Designing a minibinder against the flavin prenyltransferase UbiX

The binder covers a surface of helices and loops on UbiX from Eubacteriales, where proline, tryptophan, leucine and tyrosine side chains lie among charged and polar groups. The starting design, an 88-residue minibinder, meets it with two helices and an N-terminal loop. All structures and binding outcomes here are computed, and none is measured.

Target sequence: MRIILGITGASGAVYGITLLEQLKLSGIETHLILSPWAAKTIALETRWTPEQVMALASYSYTANDLAAPVASGSFMHQGMVIAPCSMKTLASIAWGYSDNLITRAADVTIKERRPLILMIRETPLSAIHLENMLKLARLGVIIMPPVPSFYQHPETIEDLVLQTTGRVLDLLGIENSLVKRWGGTR

Starting binder sequence: GSSRGAGRKEGMTPEEQRRSDAKLLVQFVEELDATIANARRIAREAEEAAESDGERFERLLAHLQHTVEIVVDLAELIVEYIEAVRAR

In silico complex, binder last:
């Protein structure tokens, strides 16, 4: 199983890194693209270097590598996630500006009718943000802000991040134990 | 060999830190250059559309504005990163 992961935005790289770690633990072939802003945030605000994060993936690319296989419709994969997804990246995808590898791979994912999940981390939302999200939702793109669920009794920031990660894995059809299941065998 | 853990290590030498910073700065500048090249391409397309296709011209101006805003943001990112490196 192949998953493309884009990490964008300055804040919230932990969502992308945690998802990458969980995909690796599940034995998933990952193709990682880091934006410059994600690379800066990782270098300055986390215990990771961008090189170490890239080493977690099966394959990794910089956002200017438009010759990469993930830019092609013939590259078979089972889903793409952008976590976190910046408002600039959202707008680019909504309007078809496929000028970097993240937005190019997203555009191809939509055209090939493969799952695309955008983890939106912005509040408050403007009407422009909402219009862009609606446009993509009408194309079948999953808009998934990391809204906490308290019924699972989270005690740490890591608990909230894992809860969100588990929901993303569910949307990709990847088996996991990160999310409490409704309708279990009881 | 030896296992290197995930995550940044406190044992990074000054030379290793400088090499990591330099590599990242090169990558940021390469991204800036690619974005400027894209802006140039869009501007040339807008010039071609200017007399014959007003709707296309307006779409290309919006695209160019978006691309140039990214150029500005990348320049700011590079300056901010250099400032952080110099403050180490």
């Amino acid at each position: 199983m192949r998953i493309i992961l884009g990490i964008t935005g300055a804040s919230g790289a932990v969502y992308g890194i945690t998802l990458l770690e969980q995909l690796k633990l599940s034995g998933i072939e990952t193709h990682l693209i880091l934006s410059p802003w994600a690379a800066k945030t990782i270098a300055l605000e986390t215990r990771w270097t961008p090189e170490q994060v890239m080493a977690l993936a099966s394959y990794s690319y910089t956002a200017n590598d438009l010759a990469a296989p993930v830019a092609s419709g013939s590259f078979m994969h089972q889903g793409m996630v952008i976590a976190p997804c910046s408002m600039k990246t959202l707008a680019s995808i909504a309007w078809g500006y496929s000028d970097n590898l993240i937005t190019r791979a997203a555009d191809v994912t939509i055209k090939e009718r493969r799952p695309l999940i955008l983890m939106i981390r912005e509040t408050p939302l403007s009407a422009i943000h909402l219009e862009n999200m609606l446009k993509l939702a009408r194309l079948g793109v999953i808009i998934m802000p990391p809204v906490p669920s308290f019924y699972q009794h989270p005690e740490t920031i890591e608990d909230l991040v894992l809860q969100t990660t588990g929901r993303v894995l569910d949307l990709l059809g990847i088996e996991n134990s990160l999310v409490k299941r409704w309708g279990g065998t009881r | 060999g030896s296992s290197r853990g995930a995550g940044r290590k406190e044992g990074m030498t000054p030379e290793e830190q400088r090499r990591s910073d330099a590599k990242l700065l090169v990558q940021f500048v390469e991204e800036l250059d690619a974005t400027i090249a894209n802006a140039r391409r869009i501007a040339r397309e807008a010039e071609e559309a200017a007399e014959s296709d007003g709707e296309r011209f307006e779409r290309l101006l919006a695209h160019l504005q978006h691309t140039v805003e990214i150029v500005v943001d990348l320049a700011e990112l590079i300056v901010e990163y250099i400032e952080a490196v110099r403050a180490r």

What's the verdict on H66->S, in the binder's second helix? Unfavourable, with much weaker predicted binding. The histidine hydrogen-bonds to target S92 and rests against target Y97, whereas the serine mutant finds no reliable bound arrangement. Serine is probably too short to replace the ring's packing.

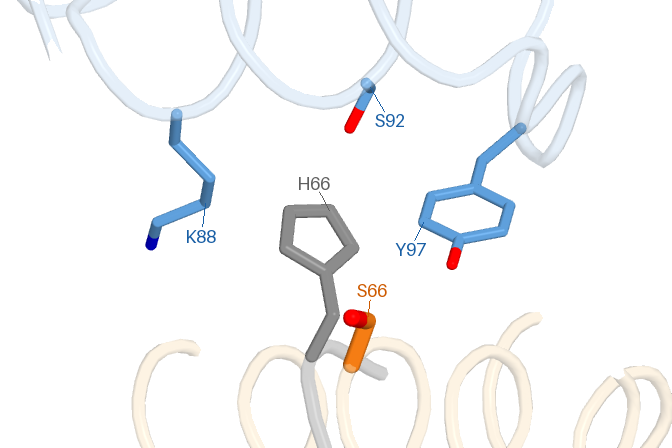
H66->S beside target K88, S92 and Y97, with the old side chain gray, the new one orange and the target residues blue. Here and below, any dashes link polar atoms that lie close in one sampled model; some don't hold up in repeat predictions, and the text doesn't count them.

What does K23->E, in the first helix, do to target engagement? Engagement is expected to be far weaker. The lysine only grazes target E51, yet the mutant cannot be placed with confidence. Repulsion between the new glutamate and target E51 is a plausible cause.

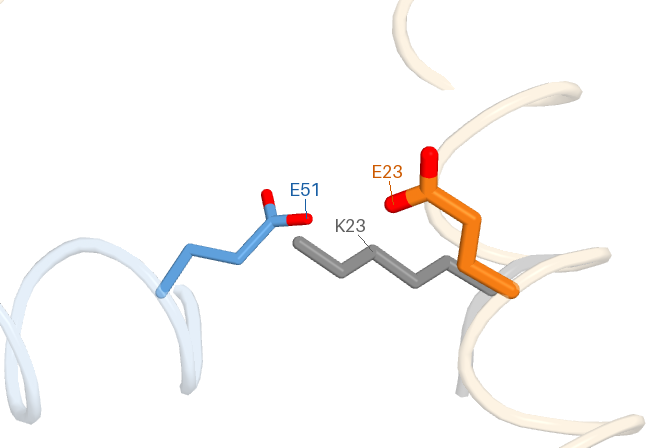
K23->E near target E51, with the mutant laid onto the earlier design's pose.

Is the design a worse binder than the running best after A84->Q? Yes, it is predicted to bind worse. This alanine, near the end of the second helix, sits against target L44, and with glutamine the binding mode becomes uncertain. A longer, polar side chain seems to fit this nonpolar contact poorly.

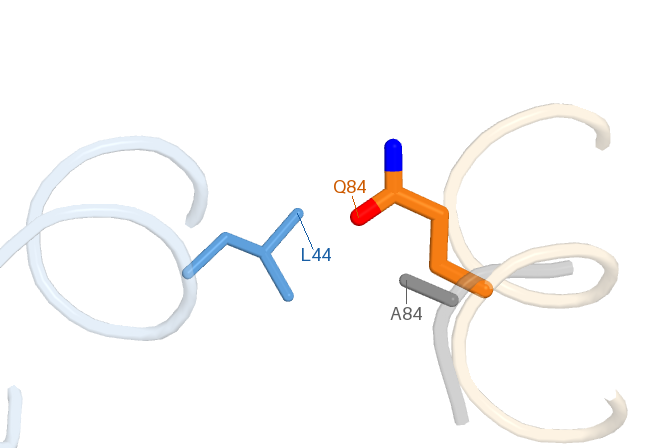
A84->Q next to target L44.

Does F28->L make the binder bind the target better? No, modelled binding falls sharply. From the first helix, the phenylalanine lies against target P36, A39 and K40, while the leucine mutant has no dependable pose. Leucine is also hydrophobic, so the ring's size and flat face probably matter.

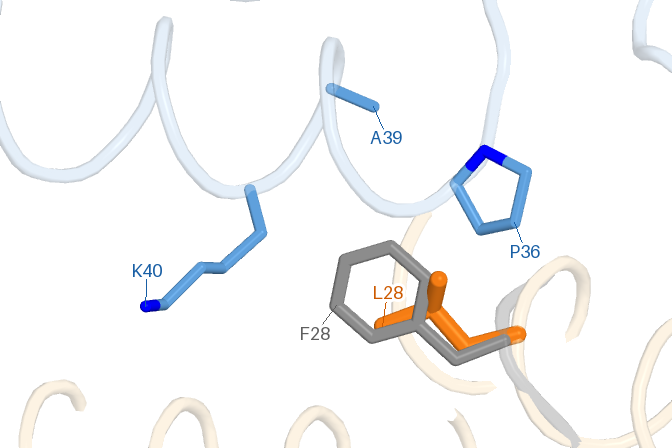
F28->L with target P36, A39 and K40.

What's the call on I70->T: keep, cut or indifferent? Keep; predicted binding improves, and this mutant replaces the starting design as the running best. The isoleucine, in the second helix, only brushes target W37 and K88. Threonine packs against that lysine and hydrogen-bonds to it, suggesting that a small hydroxyl-bearing side chain better suits the charged neighbour.

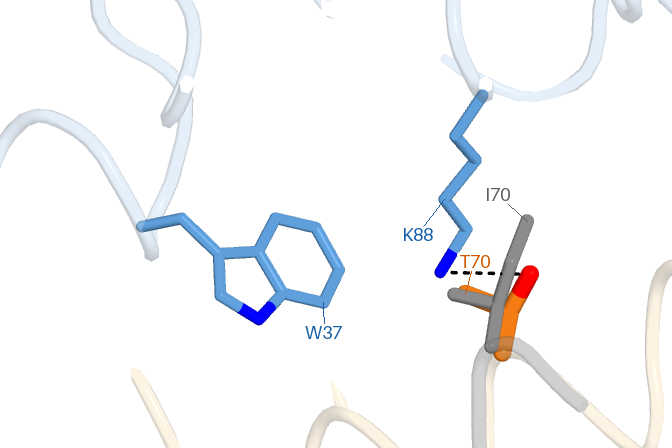
I70->T beside target W37 and K88.

What's the verdict on F28->V + L77->Q? Unfavourable, with a large loss of computed binding. Binder F28 covers target P36, A39 and K40, and binder L77 meets target P36, W37 and K40 from the second helix. The mutant has no convincing placement. Shrinking one side chain and making the other polar probably disrupts their shared patch, though the two effects cannot be separated.

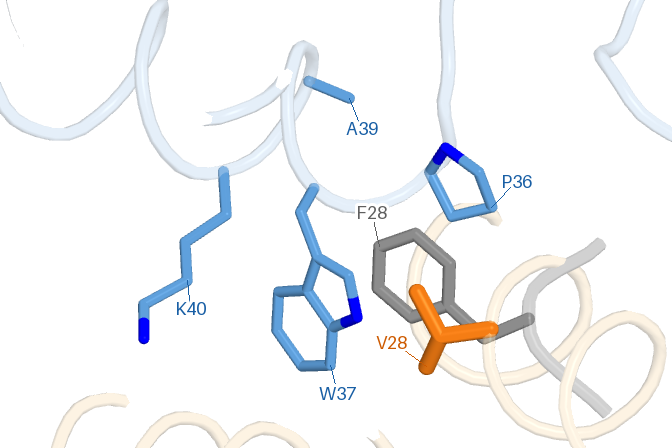
F28->V among target P36, W37, A39 and K40.

What follows for target engagement from R4->N + T67->R? The prediction is weaker engagement. Binder R4, in the loop, skims target E158, and asparagine makes no lasting contact. In the second helix, arginine turns the threonine's marginal contact with target D99 into packing and a salt bridge. However, binder N38 loses its hydrogen bond to that aspartate, and binder E31 loses its bond to the backbone of target A63. These losses may outweigh the new bridge, but neither replacement can be blamed alone.

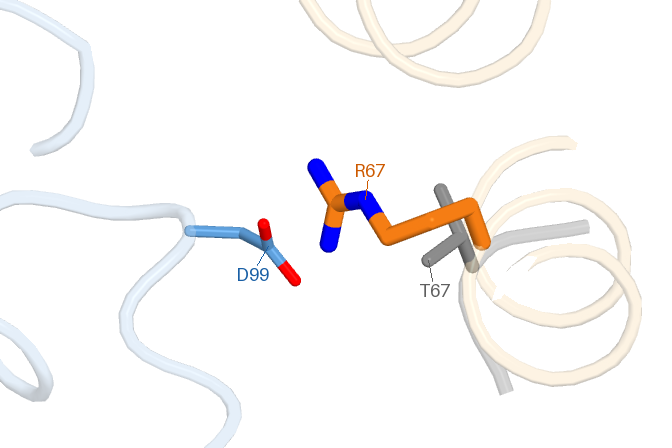
T67->R next to target D99.

Does R8->W leave the binder worse than the running best? No, it is expected to bind about the same, and the replacement is not kept. The loop arginine touches target Q52 and hydrogen-bonds to it through the binder's backbone. Tryptophan leans on target R47 instead, apparently an even trade.

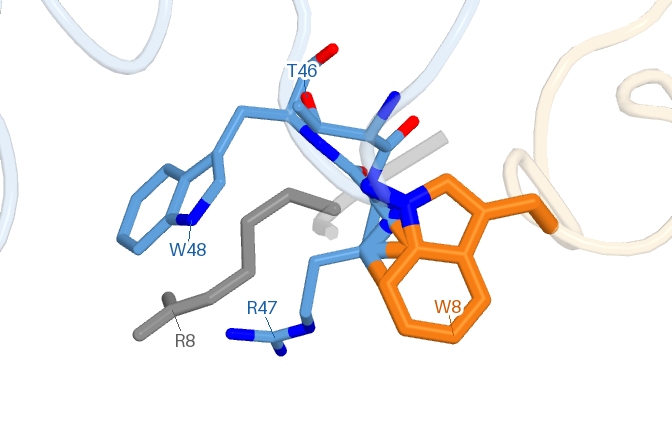
R8->W near target T46, R47 and W48, with the old binder laid onto the new pose.

Does L24->Y improve binding? No, predicted binding is much worse. The leucine, in the first helix, fits against target P50, and the tyrosine mutant lacks a trustworthy pose. There may be too little room for a rigid ring with a polar tip.

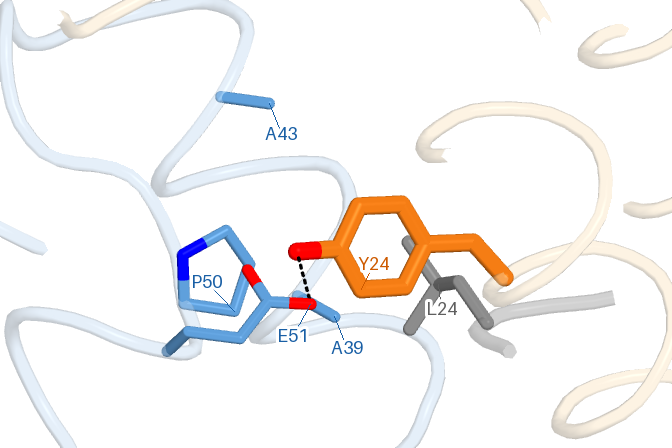
L24->Y with target A39, A43, P50 and E51.

Keep, cut or indifferent: where does K9->A fall? Indifferent; computed binding is flat, and the lysine stays. This loop residue hydrogen-bonds to the backbone of target A43 and T46 and lies along target R47, W48 and T49. Alanine gives up those contacts but retains a backbone-to-backbone hydrogen bond with target R47, and its backbone also bonds to target Q52. The main chain may matter more here than the side chain.

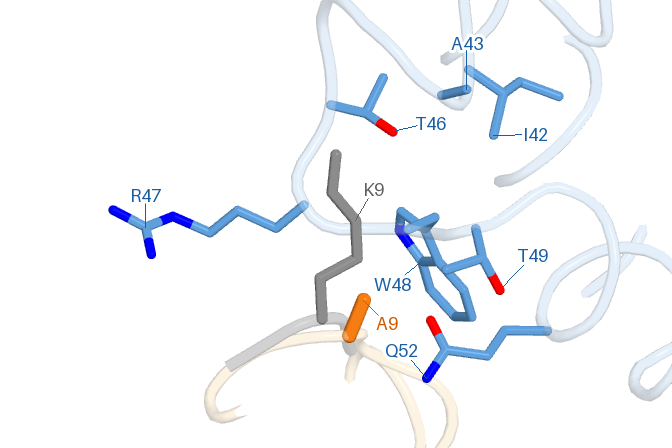
K9->A with target I42, A43, T46, R47, W48, T49 and Q52.

What's the verdict on L77->A? Unfavourable, with far weaker modelled binding. The leucine's packing against target P36, W37 and K40 gives way to an uncertain pose. Alanine's methyl group presumably cannot fill the space.

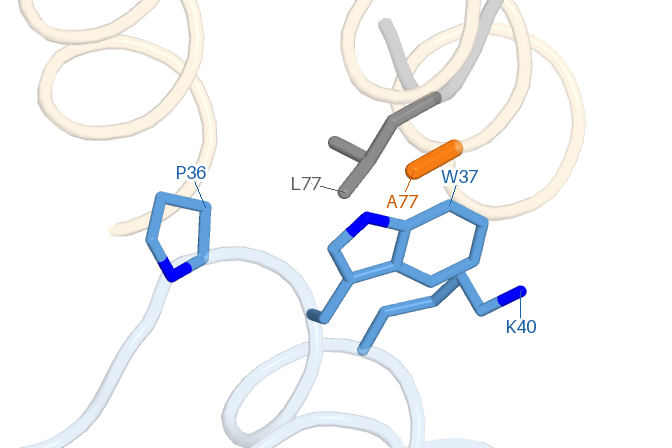
L77->A beside target P36, W37 and K40.

How does L77->I affect target engagement? Engagement is predicted to drop steeply. Isoleucine matches leucine in size and hydrophobicity, yet the mutant has no reliable fit to the patch formed by target P36, W37 and K40. Shape is the likely reason, since isoleucine branches closer to the backbone and puts its bulk in a different place.

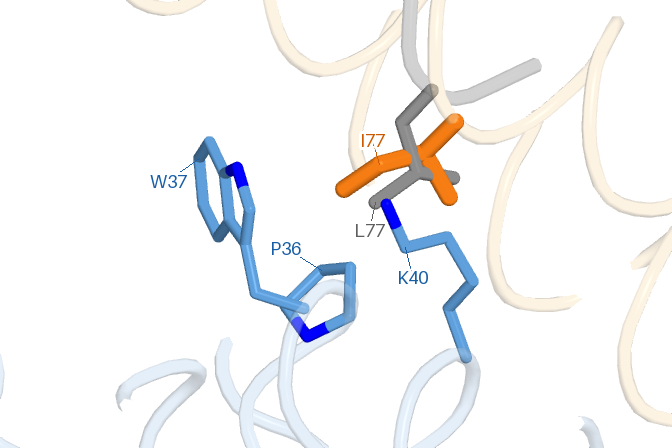
L77->I beside target P36, W37 and K40.

Is the binder worse than the running best after R8->Y + Q27->Y? No, it is predicted to bind far better, and both replacements join I70->T in the running best. Binder Q27, in the first helix, hardly reaches target T62. Tyrosine there packs against target S35, P36, A39 and T62 and hydrogen-bonds to the backbone of target L34 and A63, a combination suited to a ring tipped with a hydroxyl. Binder Y8 loses the arginine's hold on target Q52 and finds no steady partner.

Elsewhere, binder K9 gains a hydrogen bond to the backbone of target I42 and packing on target A43, while binder E31 loses its bond to the backbone of target A63. The contacts suggest a role for binder Y27, but neither replacement is tested alone, so the gain belongs to the pair.

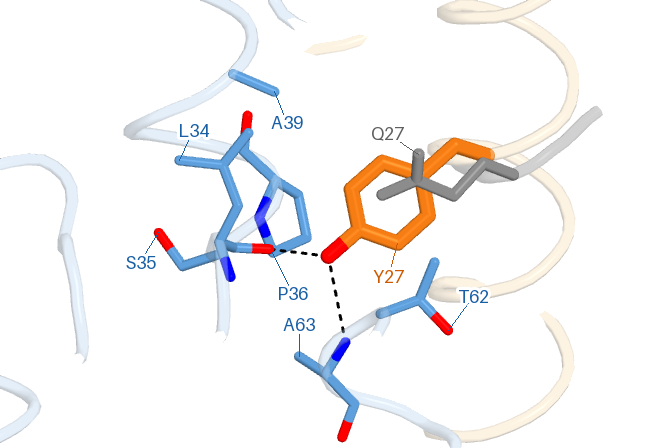
Q27->Y among target L34, S35, P36, A39, T62 and A63.

Does H66->F make the binder bind better? Yes, computed binding goes up, and the replacement is carried forward. Phenylalanine gives up the histidine's hydrogen bond to target S92 but packs against target K88, S92 and Y97. The gain comes even though binder N38 loses a hydrogen bond to target D99 and binder H63 stops packing on it. Together with the serine mutant, this suggests that a ring matters more here than hydrogen bonding.

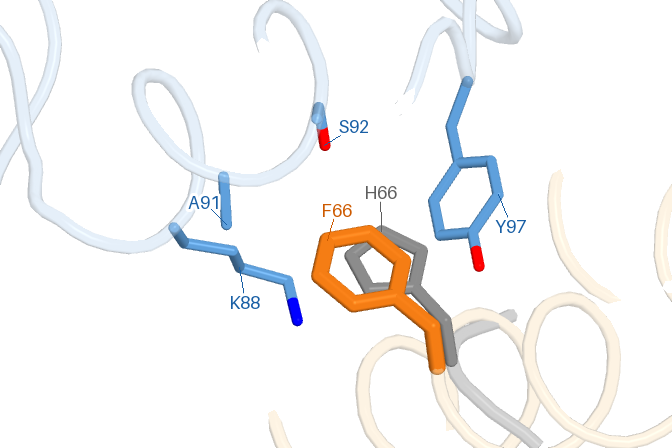
H66->F with target K88, A91, S92 and Y97.

What's the call on M12->L: keep, cut or indifferent? Indifferent; predicted binding is about level, so methionine remains. It packs against target T49 from the binder's loop, whereas the shorter leucine makes only glancing contact. That packing seems to contribute little.

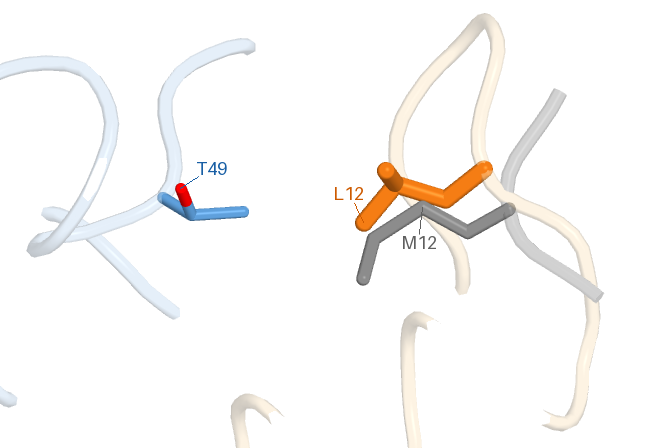
M12->L next to target T49.

The best design overall carries R8->Y + Q27->Y + H66->F + I70->T. It has a confidently modelled interface and is predicted to bind far better than the starting design.

Final binder sequence: GSSRGAGYKEGMTPEEQRRSDAKLLVYFVEELDATIANARRIAREAEEAAESDGERFERLLAHLQFTVETVVDLAELIVEYIEAVRAR

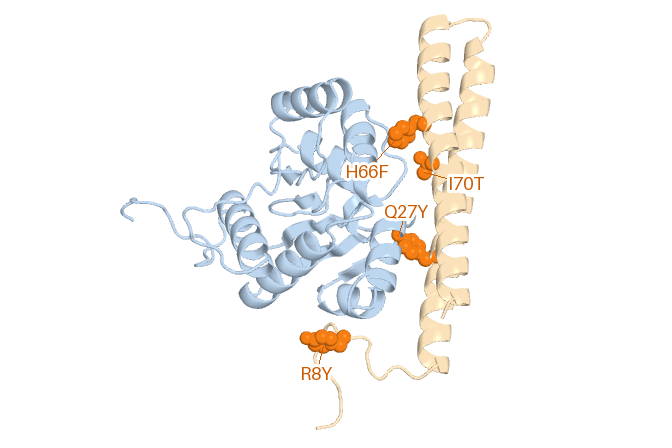
The whole final complex, with the target pale blue, the binder pale orange and the side chains that differ from the start as orange spheres.

Against this target, the predictions favour closely fitted nonpolar side chains: binder F28 and L77, alongside binder L74, on the patch around target P36, W37 and K40, with binder L24 on target P50 and a small alanine at binder position 84 on target L44. They also favour a nonpolar ring at binder position 66 against target Y97 and a small hydrogen-bonding side chain at binder position 70 facing target K88. Tyrosine at binder position 27 offers both packing and bonds to the target backbone, though it is favoured only as tested, together with binder Y8. Polar contacts, including salt bridges from binder D73 and E80 to target K88 and K40 respectively, complete the modelled interface but are untested.

Single replacements at binder loop positions 8, 9 and 12 make little predicted difference. The changes to avoid in the binder, according to the predictions, are shrinking or reshaping F28 or L77, removing the ring at 66, adding polar bulk at 24 or 84, and placing a negative charge at 23, beside target E51.